Refining a nanobody against a TfoX/Sxy family protein

The target was a TfoX/Sxy family protein from Chloroflexota, or possibly one domain of it: MAWEKPSQELIDALEAVTPPPPVERRKMFGMPACFVNGYMFAGVFGHTIMLRLPEAEREKLLRNGGEPFAPMGRTMREYVCPPPSLVADRAKLRPWIKKAQAYAESLPPKQPKPRKGVAASRKPPRP

The starting binder was a nanobody of 120 residues: QVQLVESGGGLVQPGGSLRLSCAASGFTLRDYYSSWVRQAPGEGFEWVSSISKSGTIYDGDSAKGRFTTSRDDAKNTLYLQMSNLQPEDTGVYYCATSDDDDAPFLYDSWGQGTQVTVSS

Folding the sequences together gives this model.
Amino acid sequence: MAWEKPSQELIDALEAVTPPPPVERRKMFGMPACFVNGYMFAGVFGHTIMLRLPEAEREKLLRNGGEPFAPMGRTMREYVCPPPSLVADRAKLRPWIKKAQAYAESLPPKQPKPRKGVAASRKPPRP
Amino acid sequence: QVQLVESGGGLVQPGGSLRLSCAASGFTLRDYYSSWVRQAPGEGFEWVSSISKSGTIYDGDSAKGRFTTSRDDAKNTLYLQMSNLQPEDTGVYYCATSDDDDAPFLYDSWGQGTQVTVSS
Repeated sequence: MAWEKPSQELIDALEAVTPPPPVERRKMFGMPACFVNGYMFAGVFGHTIMLRLPEAEREKLLRNGGEPFAPMGRTMREYVCPPPSLVADRAKLRPWIKKAQAYAESLPPKQPKPRKGVAASRKPPRP
Repeated sequence: QVQLVESGGGLVQPGGSLRLSCAASGFTLRDYYSSWVRQAPGEGFEWVSSISKSGTIYDGDSAKGRFTTSRDDAKNTLYLQMSNLQPEDTGVYYCATSDDDDAPFLYDSWGQGTQVTVSS
């Protein structure tokens, strides 16, 4: 399944609601993503956003028109995509971004493995 | 100096076979979740296949029954053996690595890609 290229509007929407440090921003195949404590907790995927959340919060979104996140054909258990109406409304989206940040901060810190001769990785092709 | 270099692409006829290679340097592939991802002209990216740190293989729908992913730890190289290729398999094929087993689509390193063209 092809991963659809996100619109600039969606990219800007996530960036507008991205919390300040210690949250880090990265791009994955041209899609912005938010990290804290070494975990991704929010990001753009295709025409929507995914969030990493505790089960109770995921269930709330799923009951209200959200969908499972399955970028590789199978559901990634701790993730969910909010309903389009929530994605389109930055004021309503912000509290969910904060919940996702708090969840990632509650997990044991995750450190990337060291790589020999650390250098800038090649960035993915832009859409 | 971390580097991934894909090779082995080319022009083949429908039904043909190719073996793609991804040679890693500056780090040990076995310590990472490794994937093949492809992009057709004018399309988004598509996940093809992955191999975990422990060697478990996960195949996307496009790979099942036709493509075989493997890793040679001694050569620090990832392989994709493709068979029964069809025009829909045309695209640039990338190998990519991730340190995150919980989000294996979050690649922190990938190569330049190698072109596969399937045409009569």

The site combined a hydrophobic patch, including target Met28, Phe29, Phe35, Met40 and Met76, with basic residues such as Arg52, Arg74, Lys110, Lys113 and Arg115. The binder's CDR3 loop met both kinds of surface, while its framework lay against target Trp3, Phe29 and the C-terminal tail. Residues are numbered sequentially along each chain, not by an antibody scheme.

All structures were predictions, and every outcome was computed from their interfaces rather than measured. Each step made substitutions in the template, meaning the best design so far, and was compared with it.

The first step was Asp101Glu in CDR3, where the aspartate had no consistent contact with the target. Computed binding stayed about the same, and the template was kept. The glutamate only grazed target Arg74, and several binder contacts with target Arg115 disappeared. Extending the acid by one carbon apparently offered no net benefit in this setting.

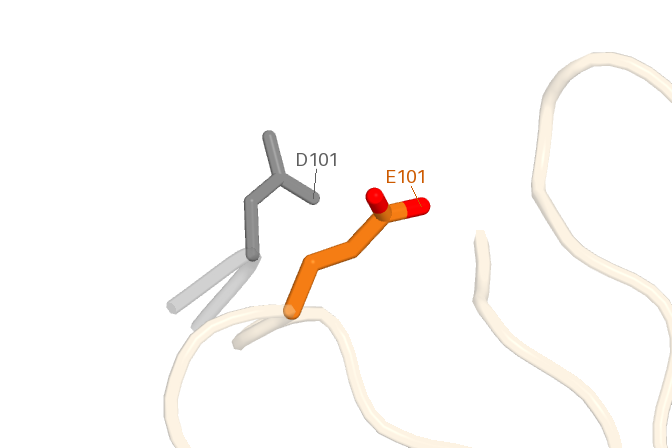
Asp101Glu is shown with the old side chain gray and the new one orange; target residues are blue in the close-ups, though none is near enough to appear here. Here and below, any dashes link polar atoms that lie close in one sampled model; some don't hold up in repeat predictions, and the text doesn't count them.

Step two paired Ala103Glu with Phe105Ile in CDR3. Ala103 had only brushed target Met76 and Tyr79, whereas Phe105 rested against target Met40, Met50, Phe69, Pro71 and Met76. Predicted binding was stronger, and this design became the template. Glu103 formed a salt bridge with target Arg52, lay against Met76 and Tyr79, and hydrogen-bonded to that tyrosine. Ile105 touched target Trp3, Phe45, Pro71 and Met76. Nearby, binder Asp99 gained a salt bridge with target Lys113, and binder Asp101 a backbone hydrogen bond to target Arg74. The new charge pairing plausibly contributed, but neither substitution was tried alone.

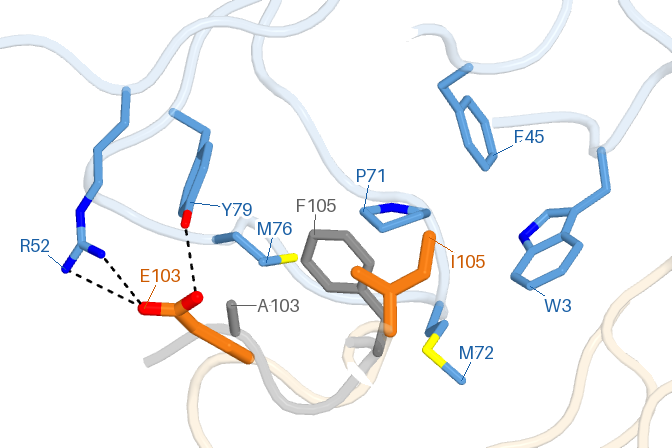
Ala103Glu and Phe105Ile are shown with target Trp3, Phe45, Arg52, Pro71, Met76 and Tyr79.

Step three, Ile105Val, shortened the side chain that touched target Trp3, Phe45, Pro71 and Met76. The variant ranked lower and was set aside. Valine reached only target Met72, the binder shifted, and its Asp100 lost a salt bridge with target Lys110. Valine was probably too small to span this hydrophobic surface.

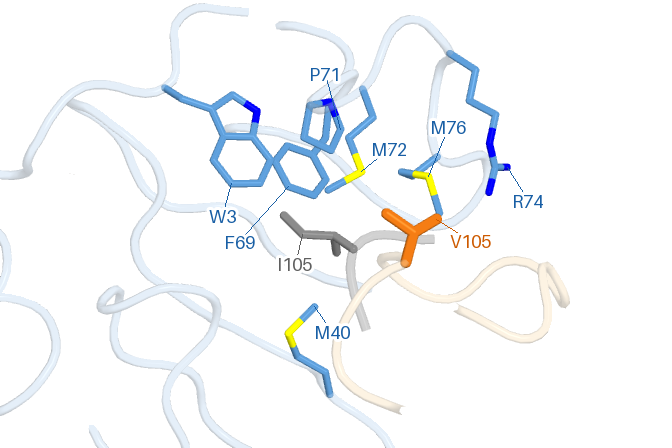
Ile105Val is shown among target Trp3, Met40, Phe69, Pro71, Met72 and Met76.

In step four, Asp100Trp replaced the CDR3 acid paired with target Lys110. Computed binding went down sharply, so the template stood. The binder could not be placed reliably, leaving no new contacts to interpret. Removing a negative charge beside basic residues, adding a bulky ring, or both could have been responsible.

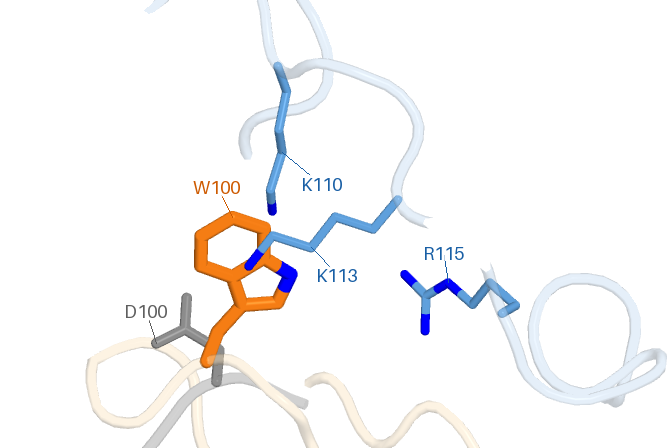
Asp100Trp is shown with target Lys110, Lys113 and Arg115.

Step five moved to CDR2 with Ser50Glu, at a serine that made only glancing contact with target Met72. This was a much poorer predicted binder and was dropped. Its position on the target was too uncertain for contacts to explain the result. One possibility is that a long, charged side chain fitted badly beside the nonpolar methionine.

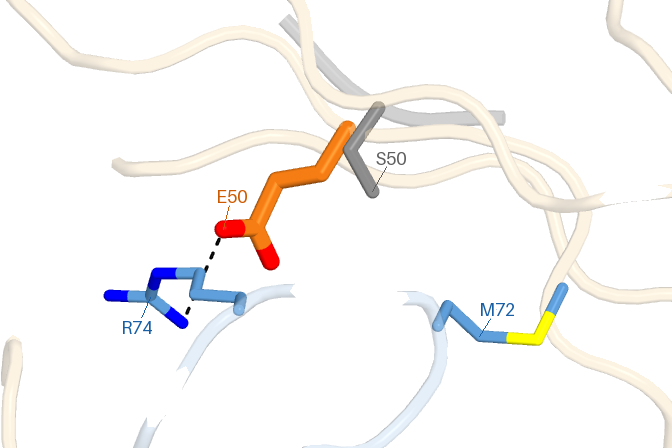
Ser50Glu is shown beside target Met72 and Arg74.

Step six tried Glu103Trp, where the glutamate had a salt bridge with target Arg52 and contacts with Met76 and Tyr79. Predicted binding was weaker, and Glu103 stayed. The tryptophan left those partners to lean on target Arg74, and the binder settled differently. New contacts elsewhere apparently could not make up for the lost charge pair and the hydrogen bond to Tyr79.

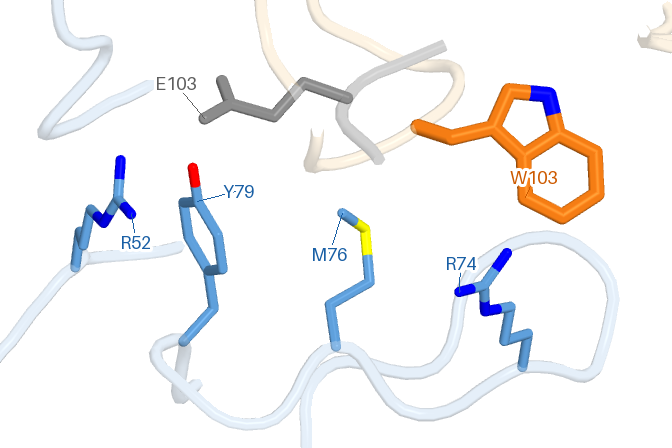
Glu103Trp is shown with target Arg52, Arg74, Met76 and Tyr79.

Step seven was Leu106Ile, at a CDR3 leucine nestled against target Met28, Phe35 and Met40. Computed binding went up, and the substitution joined the template. Isoleucine touched the same target residues. Around it, binder Ile105 traded target Trp3 for Phe69 and binder Val2 reached target Val118, while some CDR3 contacts with target Met72 and Met76 were lost. Branching closer to the backbone may have seated the loop better, although the contacts gave no clear explanation.

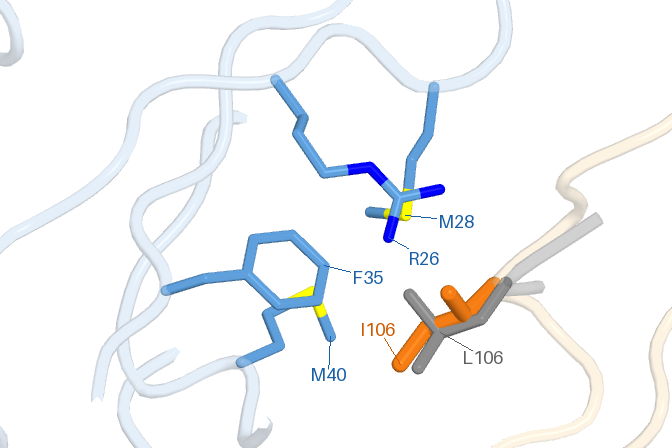
Leu106Ile is shown against target Arg26, Met28, Phe35 and Met40.

Step eight, Glu103Ser, changed the glutamate that now paired with target Arg52 and rested on Tyr79. The design ranked far lower and was discarded. Serine made a hydrogen bond to Tyr79 but could not supply the salt bridge. With both a large and a small neutral replacement ranking below glutamate, a negative charge reaching Arg52 seemed to be what mattered.

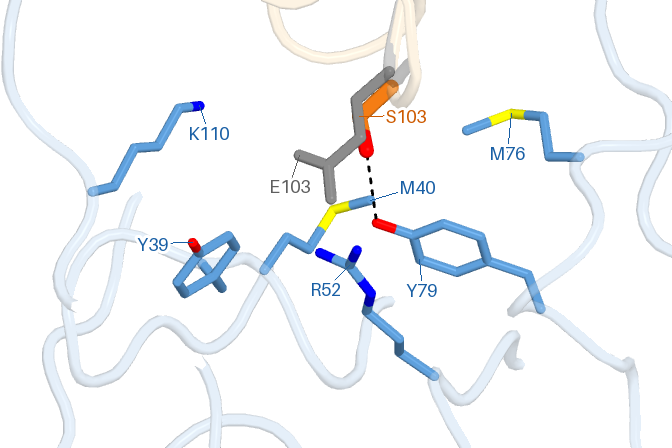
Glu103Ser is shown with target Arg52, Met76, Tyr79 and Lys110.

Step nine introduced Asp101Leu, at an aspartate whose backbone hydrogen-bonded to target Arg74. Predicted binding was much weaker, and the template did not change. Leucine hardly met Arg74, and binder Glu103 no longer rested on target Tyr79. Although the lost bond came from the backbone, an acidic side chain may have helped hold the loop near the positively charged arginine.

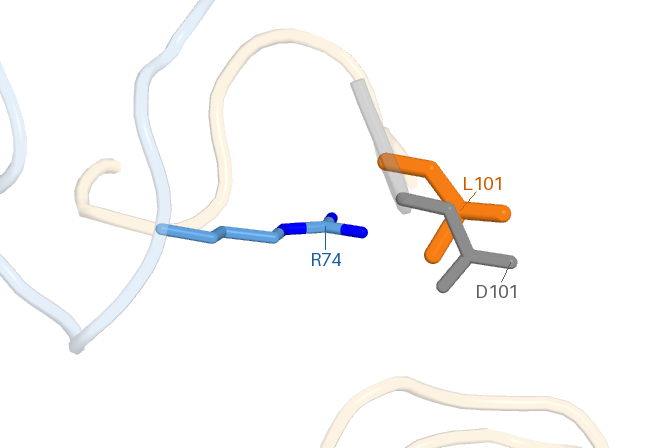
Asp101Leu is shown beside target Arg74.

Step ten combined Thr97Glu and Asp100Trp in CDR3. Thr97 had hydrogen-bonded to target Arg115 through both backbone and side chain, and Asp100 had paired with target Lys110. The combination was expected to hurt binding and was not kept. In a shifted complex, Glu97 found no lasting partner, Trp100 lay against target Arg74, and binder Glu103 lost its salt bridge with target Arg52. Disruption of the loop's polar contacts was a likely cause, but it could not be assigned to either substitution.

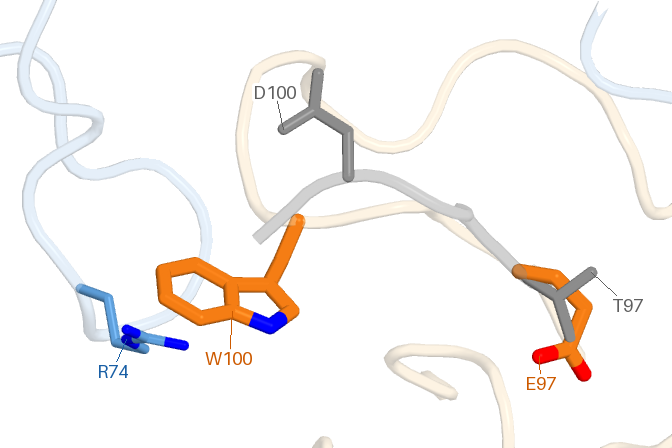
Thr97Glu and Asp100Trp are shown with target Arg74, with the old binder overlaid on the new pose.

Step eleven made Ala96Glu and Asp99Gly, also in CDR3. Ala96 had lightly touched target Phe29, and Asp99 by now only skimmed target Pro112 and Lys113. Computed binding went far down, and both original residues were retained. No dependable model of the complex emerged. A charge next to an aromatic ring or extra loop flexibility from glycine might have been costly, but the two effects could not be separated.

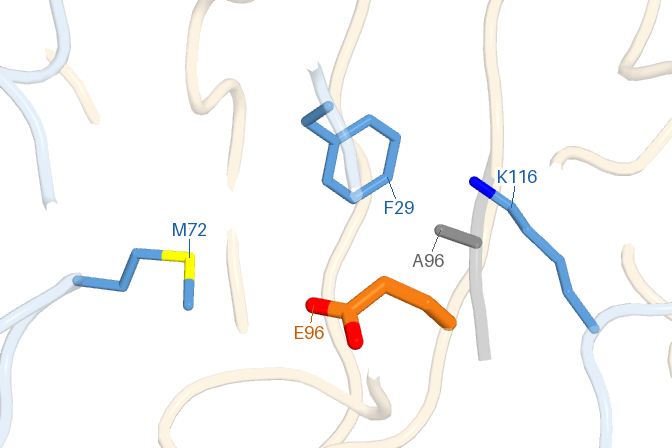
Ala96Glu is shown with target Phe29, Met72 and Lys116.

Step twelve applied Asp101Glu to the current template, in which the aspartate's backbone bonded to target Arg74. The result was a far better predicted binder and became the template. Glutamate kept that bond, binder Glu103 and Pro104 regained target Met76 and Met72 respectively, and binder Tyr94 met target Pro127. Binder Ile105 let go of target Phe69, as did binder Tyr107 of target Met72.

These modest changes did not readily explain so large a gain. The same substitution had been neutral in the starting design, so its value appeared to depend on the intervening changes at positions 103, 105 and 106. They may have positioned the loop where a longer acid suited Arg74.

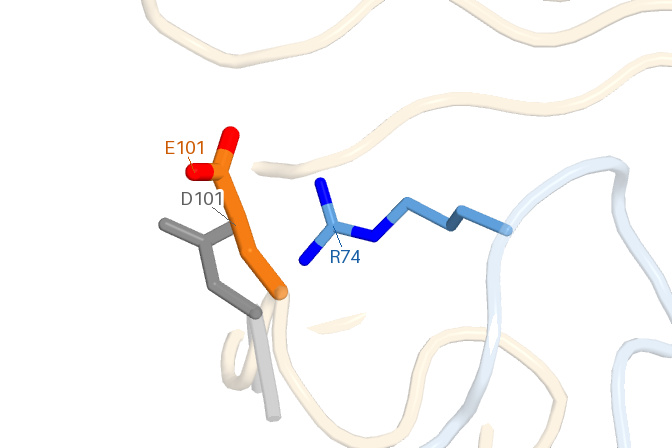
Asp101Glu is shown beside target Arg74.

Step thirteen turned to CDR1 with Phe27Leu, at a ring that lay against target Arg115. The variant ranked lower and was left behind. Leucine made no persistent target contact, and binder Tyr32 also stopped packing against Arg115. An aromatic face can interact favorably with arginine's flat, charged group, which may be what leucine lacked.

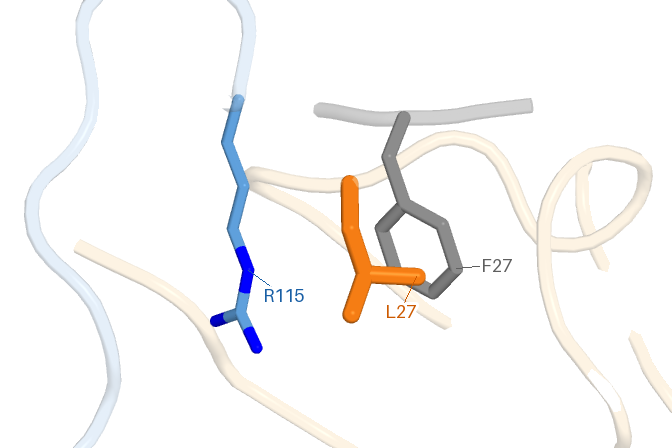
Phe27Leu is shown with target Arg115.

Step fourteen, Phe27Met, put a flexible side chain in place of that same ring beside target Arg115. Predicted binding was weaker, so Phe27 remained. Methionine did not engage the target consistently, and binder Val2 and Tyr32 both lost their packing with Arg115. Together with the leucine result, this suggested that hydrophobicity alone could not replace the ring.

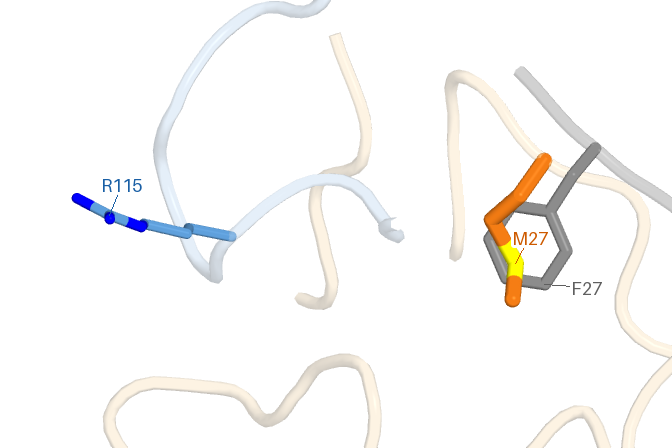
Phe27Met is shown with target Arg115.

Step fifteen was Gly26Tyr, at a CDR1 glycine just within reach of target Lys116. Computed binding was essentially unchanged, and the substitution was not carried forward. Tyrosine merely brushed target Lys116 and Gly117. The position probably lay at the rim of the interface, where a ring had room but little to hold.

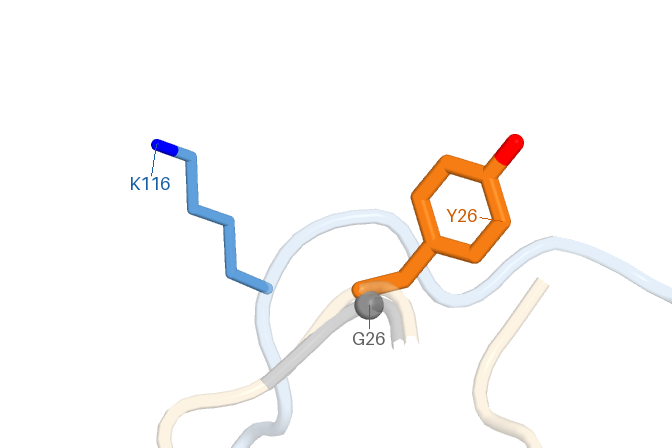
Gly26Tyr is shown near target Lys116.

Step sixteen made Tyr58Leu in CDR2, where the tyrosine rested against target Arg74. Computed binding went down, and the tyrosine was kept. Leucine lost Arg74 and only grazed target Met72, while several framework contacts rearranged. As at position 27, an aromatic ring seemed a better partner for arginine than an aliphatic chain.

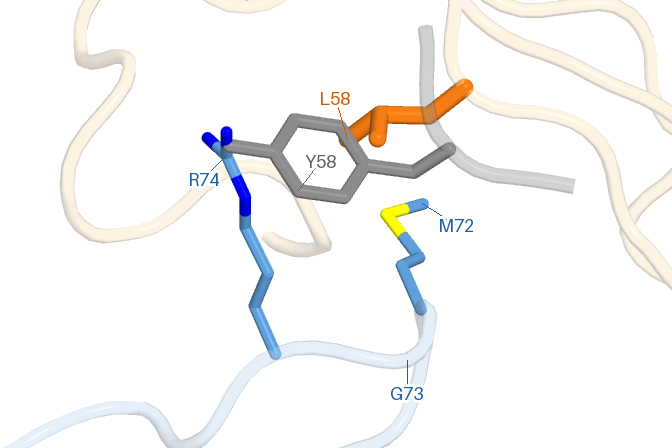
Tyr58Leu is shown with target Met72, Gly73 and Arg74.

The best design overall was the template from step twelve, carrying Asp101Glu, Ala103Glu, Phe105Ile and Leu106Ile. Its predicted binding was far stronger than that of the starting nanobody, and its interface was modelled with confidence.

Its sequence was: QVQLVESGGGLVQPGGSLRLSCAASGFTLRDYYSSWVRQAPGEGFEWVSSISKSGTIYDGDSAKGRFTTSRDDAKNTLYLQMSNLQPEDTGVYYCATSDDEDEPIIYDSWGQGTQVTVSS

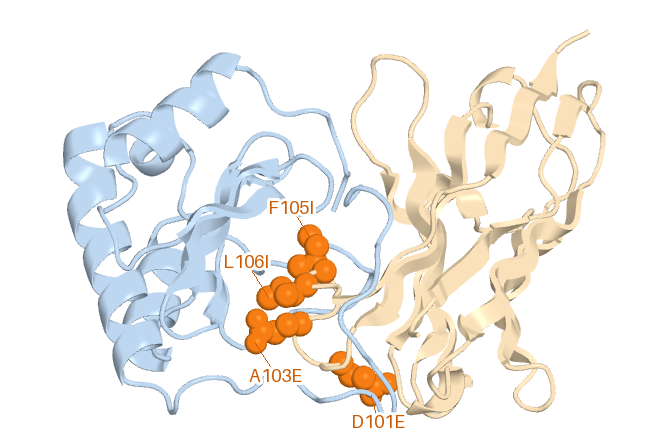
The whole final complex is shown with the target pale blue, the binder pale orange and the side chains that differ from the start as orange spheres.

Against this target, the predictions favored a CDR3 with an acidic stretch followed by a hydrophobic one. Binder Asp100 paired with target Lys110, Glu101 sat by target Arg74, and Glu103 engaged target Arg52, Tyr79 and Lys110. Glutamate outranked aspartate at position 101 only after the neighboring substitutions were in place. Isoleucines at binder positions 105 and 106 covered the target's patch of methionines and aromatic rings, and were preferred to valine and leucine respectively.

Outside CDR3, the predictions favored aromatic rings at binder positions 27 and 58, facing target Arg115 and Arg74. The binder's framework residues Phe45, Trp47 and Trp110 also carried contacts but were never varied, while position 26 tolerated tyrosine without gain. The changes to avoid were neutral replacements for the acids at 100, 101 and 103, a smaller side chain at 105, non-aromatic residues at 27 or 58, and glutamate at 50. Glutamate at 96 or 97 and glycine at 99 also called for caution, although each was tested only as part of a pair.